A surface crowded with lysines and arginines poses an awkward chemical problem: a binder must settle among long, flexible, positively charged side chains that are already well served by water. This site on tRNA methyltransferase 10 homolog A, from Testudines, was such a surface, mostly helical and broken by a few aromatic residues.

Target sequence: MSSEMPTENPLSAEVPGVEEKINSNDSQVKKGEPASDKAESVGVMSKRQMKKLMKQKQWEEQRDLRRQKRKEKRQKRKLERQYQLESNNEGSARKRMRMDVVPSTLRLIIDCSFDNLMVLKDVKKLHKQIQRCYAENRKALHPVQFYLTSHGGQLKDNMNENDKGWVNWKDIRISSEHYNELMKKEDLVYLTSDSPDVLNELDETKAYIIGGLVDHNHHKGLTYKKAVEQGIGHAQLPLGNFVKMNSRKVLAVNHVFEIILSYLEKRDWKEAFFSVLPPRKGASPLGEANDSSKCELHEKEAGEDNSDSD

Starting minibinder, 73 residues: MDFFEDFEDLLEEMDEEARRAFESQAYSFGPRGGDKALALLEDEDKGDEVFQQFMLQFDEDDFDFESFLAQFQ

Backbone model:
């Protein structure tokens, strides 16, 4: 059982990020988006006003298209179900079993020990990222052995208030214990962009750790320092070039998780990265309403999940 | 033109993200309630409205999936 206080101090994650700033022209002018940041020019509208107008326009123009696309997708699922009926004895559909699912032995840990370093808003973002990890693992062809360690504090309170079903989650181990109490030390590898060691392949006999922290501006080097102090392995994933090509500064917790799931299917880091975070053709008119991030990290992009960009 | 292609790609990406977010909430909600939530999204009469309302609300800090679903029950 890990002690909570004295030793938790030395954690700083950056894993989410090392110091990322987003790209953003939408934050344009410089810092943030001052309502009249633009100063400028074009259209005389601020970047924030333009973003709002584009959302409204998207809403109106997409209404019929989305309805049509959803009808098409529903029909497609009906056909797939019908087609699979012949495989018989359907219990498979109901038990949610995908006949082609082959679980991996790779353990993937979200280290929730940074709870006291986050304000409630960031804790809620981490919770949503964990929900995404859970859902993607349940859908994966090669689900990992998924762990939340050091689970407690604000995150647990938020999950109890806003996600009551979490106590019934399947195929995940949620523990208040620290990962050092659950895993052999030699099996642990902390994924952190500050590590000088770059992994080329994942080892399915290992347990990889993603730092559960959603604030990379104030905690650079934290996860690397934690790994070194605990004497456990550390590495960064070989994604840095792809992160730059995608105009990102840092990867959110769920992006790292999803990229690992995709790597277990594709065995190619480039394909895995871009299947989770597709490249953009040139600049986005919304200034990257995207999931910007860096591999080892983890942090969220400064722009995005923040939805509160004013 | 390039702008229109990028715009359409961005809209599709936003739609896919919202769909994945709904699924994440449904999976997290639990097997029985989650299956009902997913079925509601597939409903021919309600599904489009459910999805559009979800897209408007899911990013809000006080969004509560259970309360959201209750609007359609």
């Amino acid at each position: 059982m890990s002690s909570e206080m004295p030793t938790e101090n030395p954690l700083s994650a950056e894993v989410p990020g090392v110091e990322e700033k987003i790209n953003s022209n939408d934050s344009q002018v410089k810092k943030g988006e001052p309502a009249s940041d633009k100063a400028e020019s074009v259209g005389v509208m601020s970047k924030r006003q333009m973003k709002k107008l584009m959302k409204q326009k998207q809403w109106e123009e997409q209404r019929d298209l989305r309805r049509q696309k959803r009808k098409e997708k529903r029909q497609k699922r009906k056909l797939e179900r019908q087609y699979q009926l012949e495989s018989n004895n359907e219990g498979s559909a109901r038990k949610r079993m995908r006949m082609d699912v082959v679980p991996s032995t790779l353990r993937l840990i979200i280290d929730c020990s940074f709870d006291n370093l986050m304000v409630l808003k960031d804790v809620k973002k981490l919770h949503k990222q964990i929900q995404r990890c859970y859902a993607e693992n349940r859908k994966a062809l090669h689900p990992v052995q998924f762990y939340l360690t050091s689970h407690g504090g604000q995150l647990k309170d938020n999950m109890n208030e806003n996600d009551k079903g979490w106590v019934n989650w399947k195929d995940i181990r949620i523990s208040s214990e620290h990962y050092n109490e659950l895993m052999k030390k030699e099996d642990l590898v902390y994924l952190t962009s500050d590590s000088p060691d770059v992994l080329n392949e994942l080892d399915e006999t290992k347990a990889y750790i993603i730092g559960g922290l959603v604030d990379h501006n104030h905690h650079k080097g934290l996860t690397y320092k934690k790994a070194v102090e605990q004497g456990i392995g550390h590495a960064q994933l070989p994604l840095g070039n792809f992160v730059k090509m995608n105009s990102r500064k840092v990867l959110a917790v769920n992006h790292v998780f999803e990229i690992i799931l995709s790597y277990l299917e594709k065995r190619d880091w480039k394909e895995a990265f871009f299947s989770v975070l597709p490249p953009r053709k040139g600049a986005s008119p919304l200034g990257e309403a995207n999931d910007s991030s860096k591999c080892e990290l983890h942090e969220k992009e400064a722009g995005e999940d923040n939805s509160d960009s004013d | 033109m390039d702008f229109f292609e990028d715009f359409e790609d961005l809209l599709e990406e936003m739609d896919e993200e919202a769909r994945r977010a709904f699924e994440s909430q449904a999976y997290s909600f639990g097997p029985r309630g989650g299956d009902k939530a997913l079925a509601l999204l597939e409903d021919e009469d309600k599904g489009d409205e459910v999805f559009q309302q979800f897209m408007l609300q899911f990013d809000e800090d006080d969004f509560d999936f259970e309360s959201f679903l209750a609007q359609f029950q």

All structures and outcomes here were computed from models of the interface, and none was measured. Each trial was compared with the parent sequence, the best design up to that point.

Trial 1 changed the binder's R to G at position 20, in helix 1, where the arginine lay near the like-charged target R132. The replacement was predicted to impair binding. No reliable pose emerged; glycine may have destabilized the helix enough to outweigh any relief from repulsion.

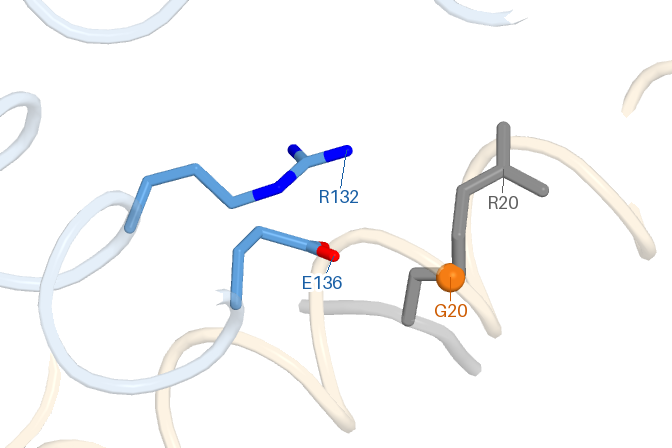
R to G at position 20, with the old side chain gray, the new residue orange, and target R132 and E136 blue. Here and below, any dashes link polar atoms that lie close in one sampled model; the text follows the consensus of the predictions, so the two can differ.

Trial 2 paired F to M at position 29 with L to R at position 56. The phenylalanine had grazed target G165, and the leucine had rested against target W59. The pair was predicted to be advantageous and was carried forward. M29 only brushed target D163 and G165, and R56 found no stable partner, but the pose shifted and binder D48 gained a salt bridge to target R67. The benefit may therefore have been indirect.

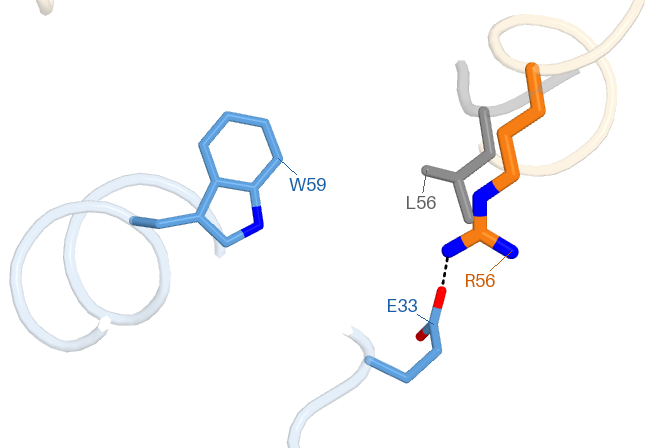
L to R at position 56, with target E33 and W59.

Trial 3 combined E to Y at position 42, in helix 2, with E to Q at position 44, in the following loop. These glutamates had formed salt bridges with target R77 and K78, respectively. Binding was predicted to be severely impaired. The binder could not be placed with confidence, plausibly because it had lost negative charge facing a basic target helix.

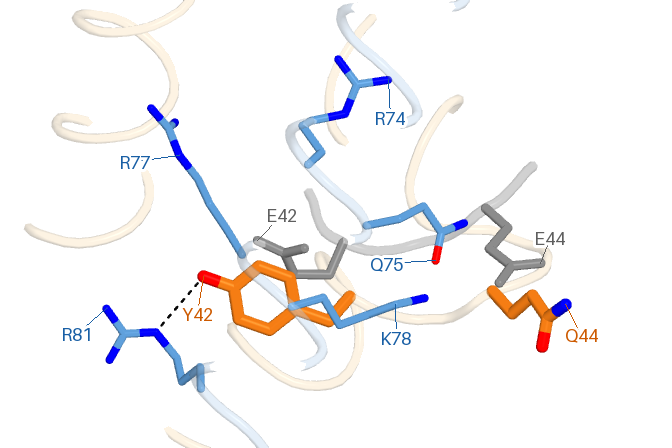
E to Y at position 42 and E to Q at position 44, with target R74, R77 and K78.

Trial 4 changed D to E at position 48, in helix 3, where the aspartate had bridged to target R67 and R70. This was predicted to improve binding and entered the parent sequence. E48 still lay against target R67 but now paired with R70 and R74, suggesting that its longer reach suited the arginine cluster. Binder D9 also gained a hydrogen bond to the backbone of target K281.

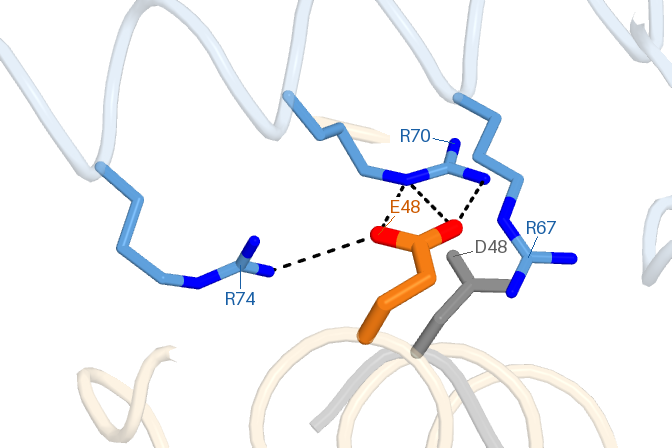
D to E at position 48, with target R67, R70 and R74.

Trial 5 changed E to P at position 44, the loop residue paired with target K78. The replacement was predicted to be tolerated, with no gain, and the parent sequence stood. Proline made no lasting contact, so that salt bridge appeared dispensable, pointing to position 42 as the likelier source of damage in trial 3.

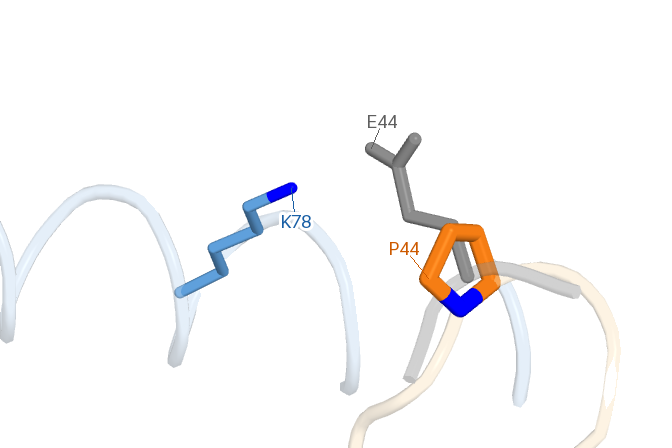
E to P at position 44, with target K78.

Trial 6 made two replacements in helix 1, D to E at position 15 and S to V at position 28. The aspartate had paired with target R70, and the serine had hydrogen-bonded to target Q131 and, through backbone, W169. Together they were predicted to be damaging. E15 kept its bridge, whereas V28 touched both partners without hydrogen bonds, and binder E42 lost target R77. Either loss could have contributed.

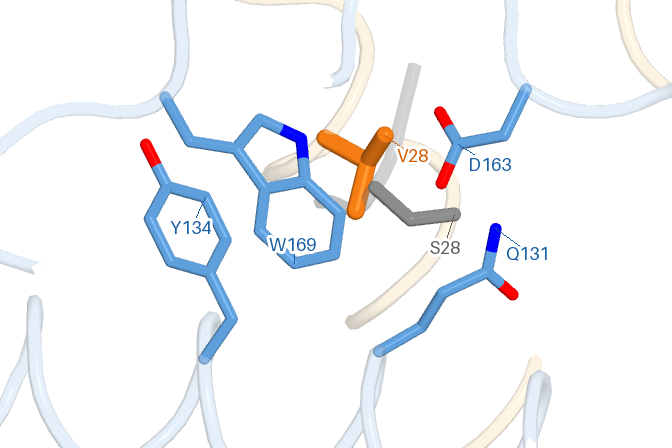
S to V at position 28, with target Q131, D163 and W169.

Trial 7 joined E to K at position 23 with S to D at position 24. The glutamate had bridged to target K139, while the serine had touched target Q131 and hydrogen-bonded to R132. The prediction was for impaired binding. D24 made a salt bridge with target R132, but K23 had no steady partner; reversing the charge near target K139 probably cost more than the new bridge returned.

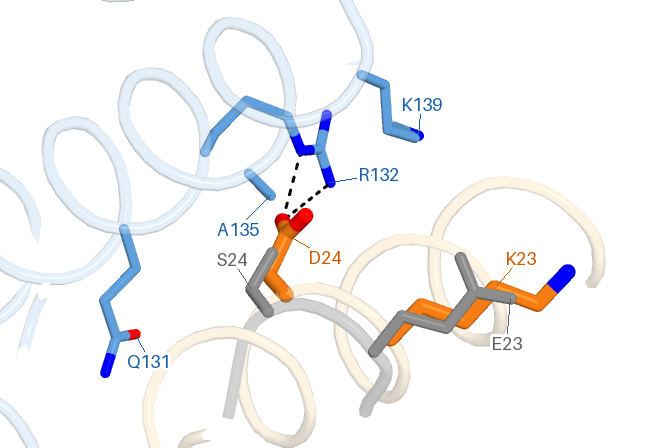
E to K at position 23 and S to D at position 24, with target Q131, R132 and K139.

Trial 8 tested E to Q at position 17 and S to E at position 28. The glutamate had paired with target R132, and the serine with target Q131 and W169. Predicted binding was essentially unchanged, and neither was kept. Q17 skimmed target K128 and Q131, and E28 held no contact. The binder took a different pose, so the result said little about either position in the original arrangement.

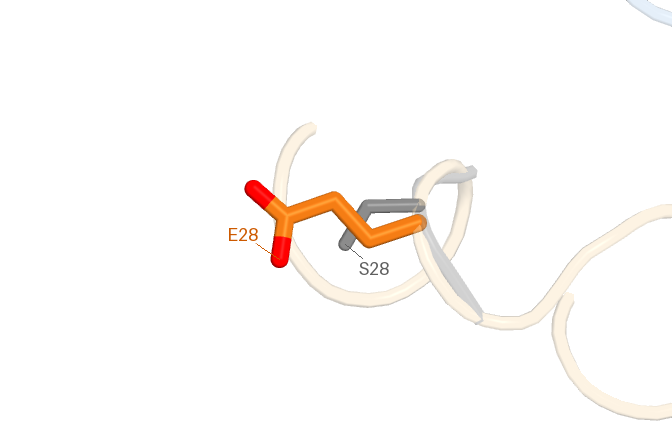
S to E at position 28, with the old binder laid onto the new pose.

Trial 9 changed E to D at position 42, shortening the acid paired with target R77. It was predicted to be tolerated but was not adopted. D42 held target R77 and added a bridge to R81, while binder D35 lost its bridge to target R94. Charge seemed to matter more than length at position 42.

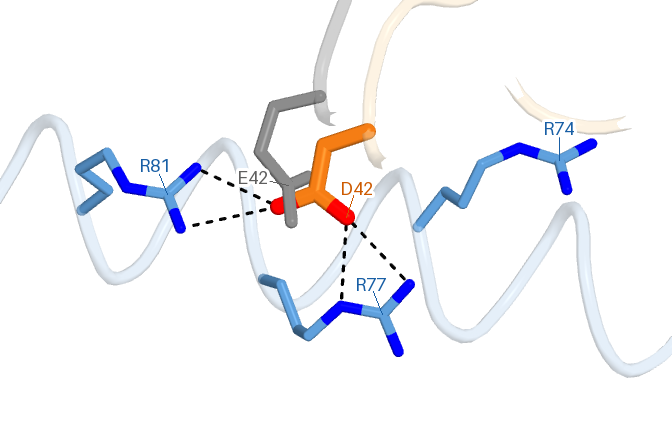
E to D at position 42, with target R74, R77 and R81.

Trial 10 combined E to D at position 5 with F to L at position 7. The glutamate had scarcely reached target G282, and the ring had leaned on target Q58 and W59. The predicted effect was neutral, leaving the parent sequence in place. D5 had no stable contact, and L7 settled against target Q62, suggesting that an aromatic ring was optional here.

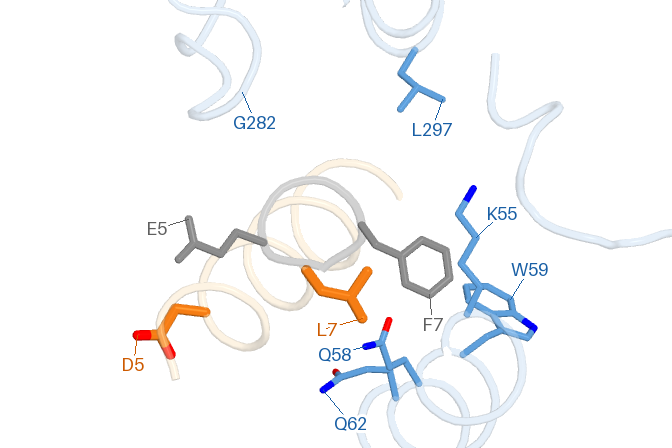
E to D at position 5 and F to L at position 7, with target Q58, W59, Q62 and G282.

Trial 11 brought E to D at position 17 and E to K at position 42, whose glutamates had bridged to target R132 and R77, respectively. The combination was predicted to be damaging. In a different pose, both bridges were gone and D17 merely grazed target K55. A lysine facing arginines was a likely liability, although its effect was not isolated.

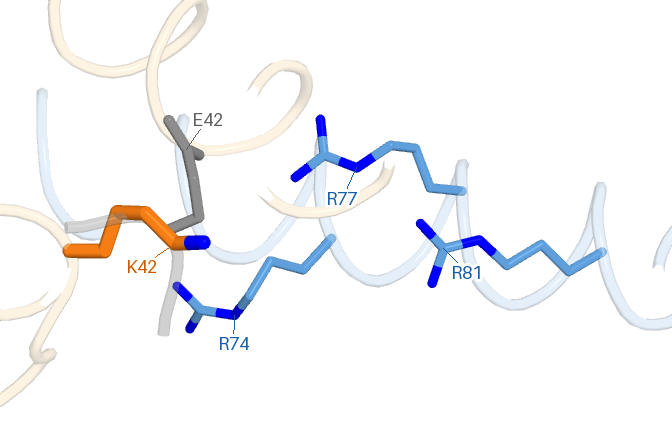
E to K at position 42, with target R74, R77 and R81.

Trial 12 coupled D to Y at position 35 with E to Q at position 48. The aspartate had paired with target R94, and the glutamate with target R70 and R74. These replacements were predicted to be severely damaging, and no dependable pose was found. Glutamine retains glutamate's size without its charge, so lost attraction to the arginine cluster was a plausible cause, though the tyrosine may have contributed.

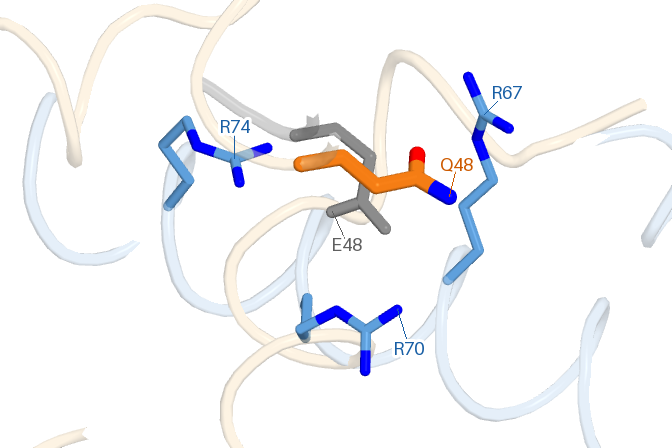
E to Q at position 48, laid onto the earlier design's pose, with target R67, R70 and R74.

Trial 13 changed A to K at position 21 and F to L at position 51. The alanine had lightly touched target R132, and the phenylalanine had pressed against target R70. The pair was predicted to improve binding greatly, and both joined the parent sequence. K21 only brushed target R132 and S309, and L51 had no steady contact. In the shifted pose, binder S24 packed against target R132 in place of a hydrogen bond, and binder F58 against target K128. These contacts did not explain so large a gain.

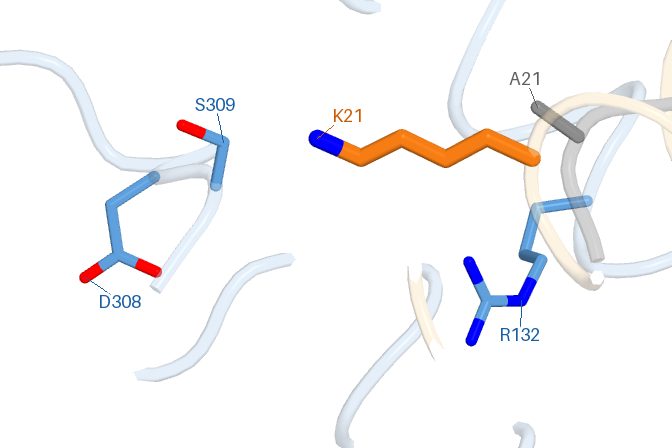
A to K at position 21, with target R132, D308 and S309.

Trial 14 paired D to G at position 35 with Q to F at position 52. The aspartate had bridged to target R94, and the glutamine had skirted target W59, E60, R63 and R66. Binding was predicted to be impaired. F52 lay against target E60 and R63, but G35 made no lasting contact. The lost bridge, or glycine's tendency to loosen a helix, may have outweighed the added packing.

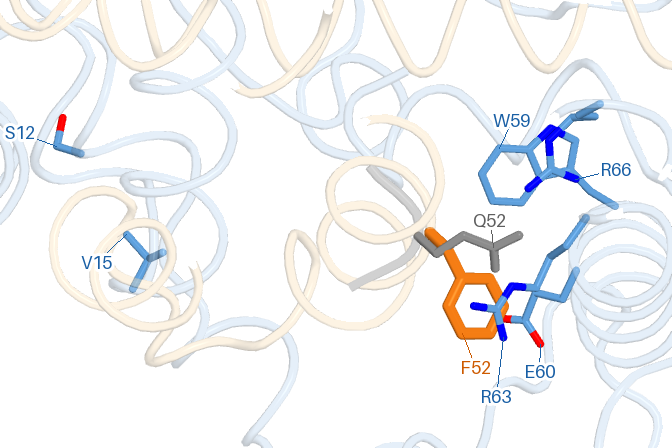
Q to F at position 52, with target W59, E60, R63 and R66.

Trial 15 combined E to D at position 44 with E to I at position 49. The former glutamate had by then paired with target R74, and the latter sat near the like-charged target E14. The pair was predicted to be tolerated and was not retained. D44 just reached target R74 and K78, and I49 had no stable partner. Relief from repulsion may have offset the lost pairing.

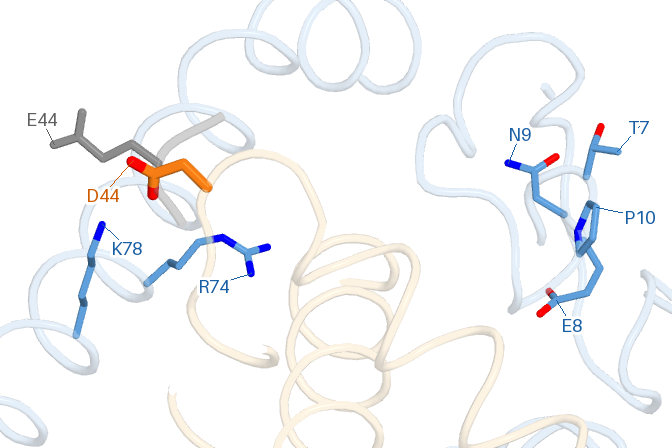
E to D at position 44, with target R74 and K78.

The best design overall came from trial 13: MDFFEDFEDLLEEMDEEARRKFESQAYSMGPRGGDKALALLEDEDKGEEVLQQFMRQFDEDDFDFESFLAQFQ

It carried A to K at position 21, F to M at position 29, D to E at position 48, F to L at position 51 and L to R at position 56. It was predicted to bind far better than the start, through a confidently modelled interface in which binder R56 now rested on target V15, G17 and V18.

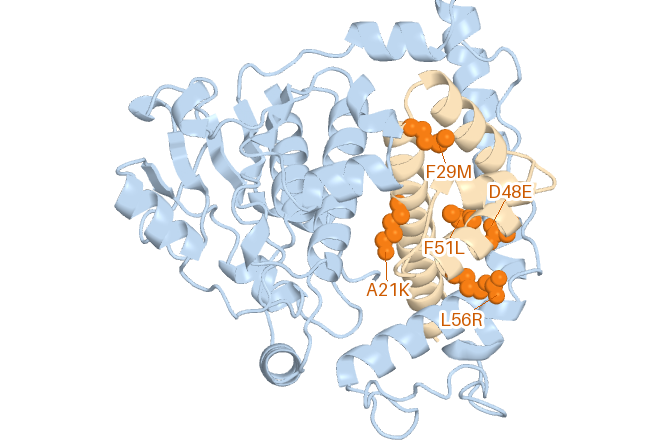
The final complex, with the target pale blue, the binder pale orange and side chains that differ from the start as orange spheres.

The predictions favored acids facing the target's arginine-rich helix: glutamate at binder position 48, finally paired with target R66 and R70, and either acid at position 42, opposite target R77. Paired replacements gave less direct support to binder E23 opposite target K139, D35 opposite target R94, and a small hydrogen-bonding serine at position 28 beside target Q131 and W169. Binder Y27 covered target Y134, A135, R138 and K139 but was never varied. Binder positions 5, 7, 44 and 49 accepted change. The predictions disfavored variants that neutralized or reversed the acids at positions 23, 35, 42 or 48, or put glycine into a helix, and an added contact did not by itself ensure a better design.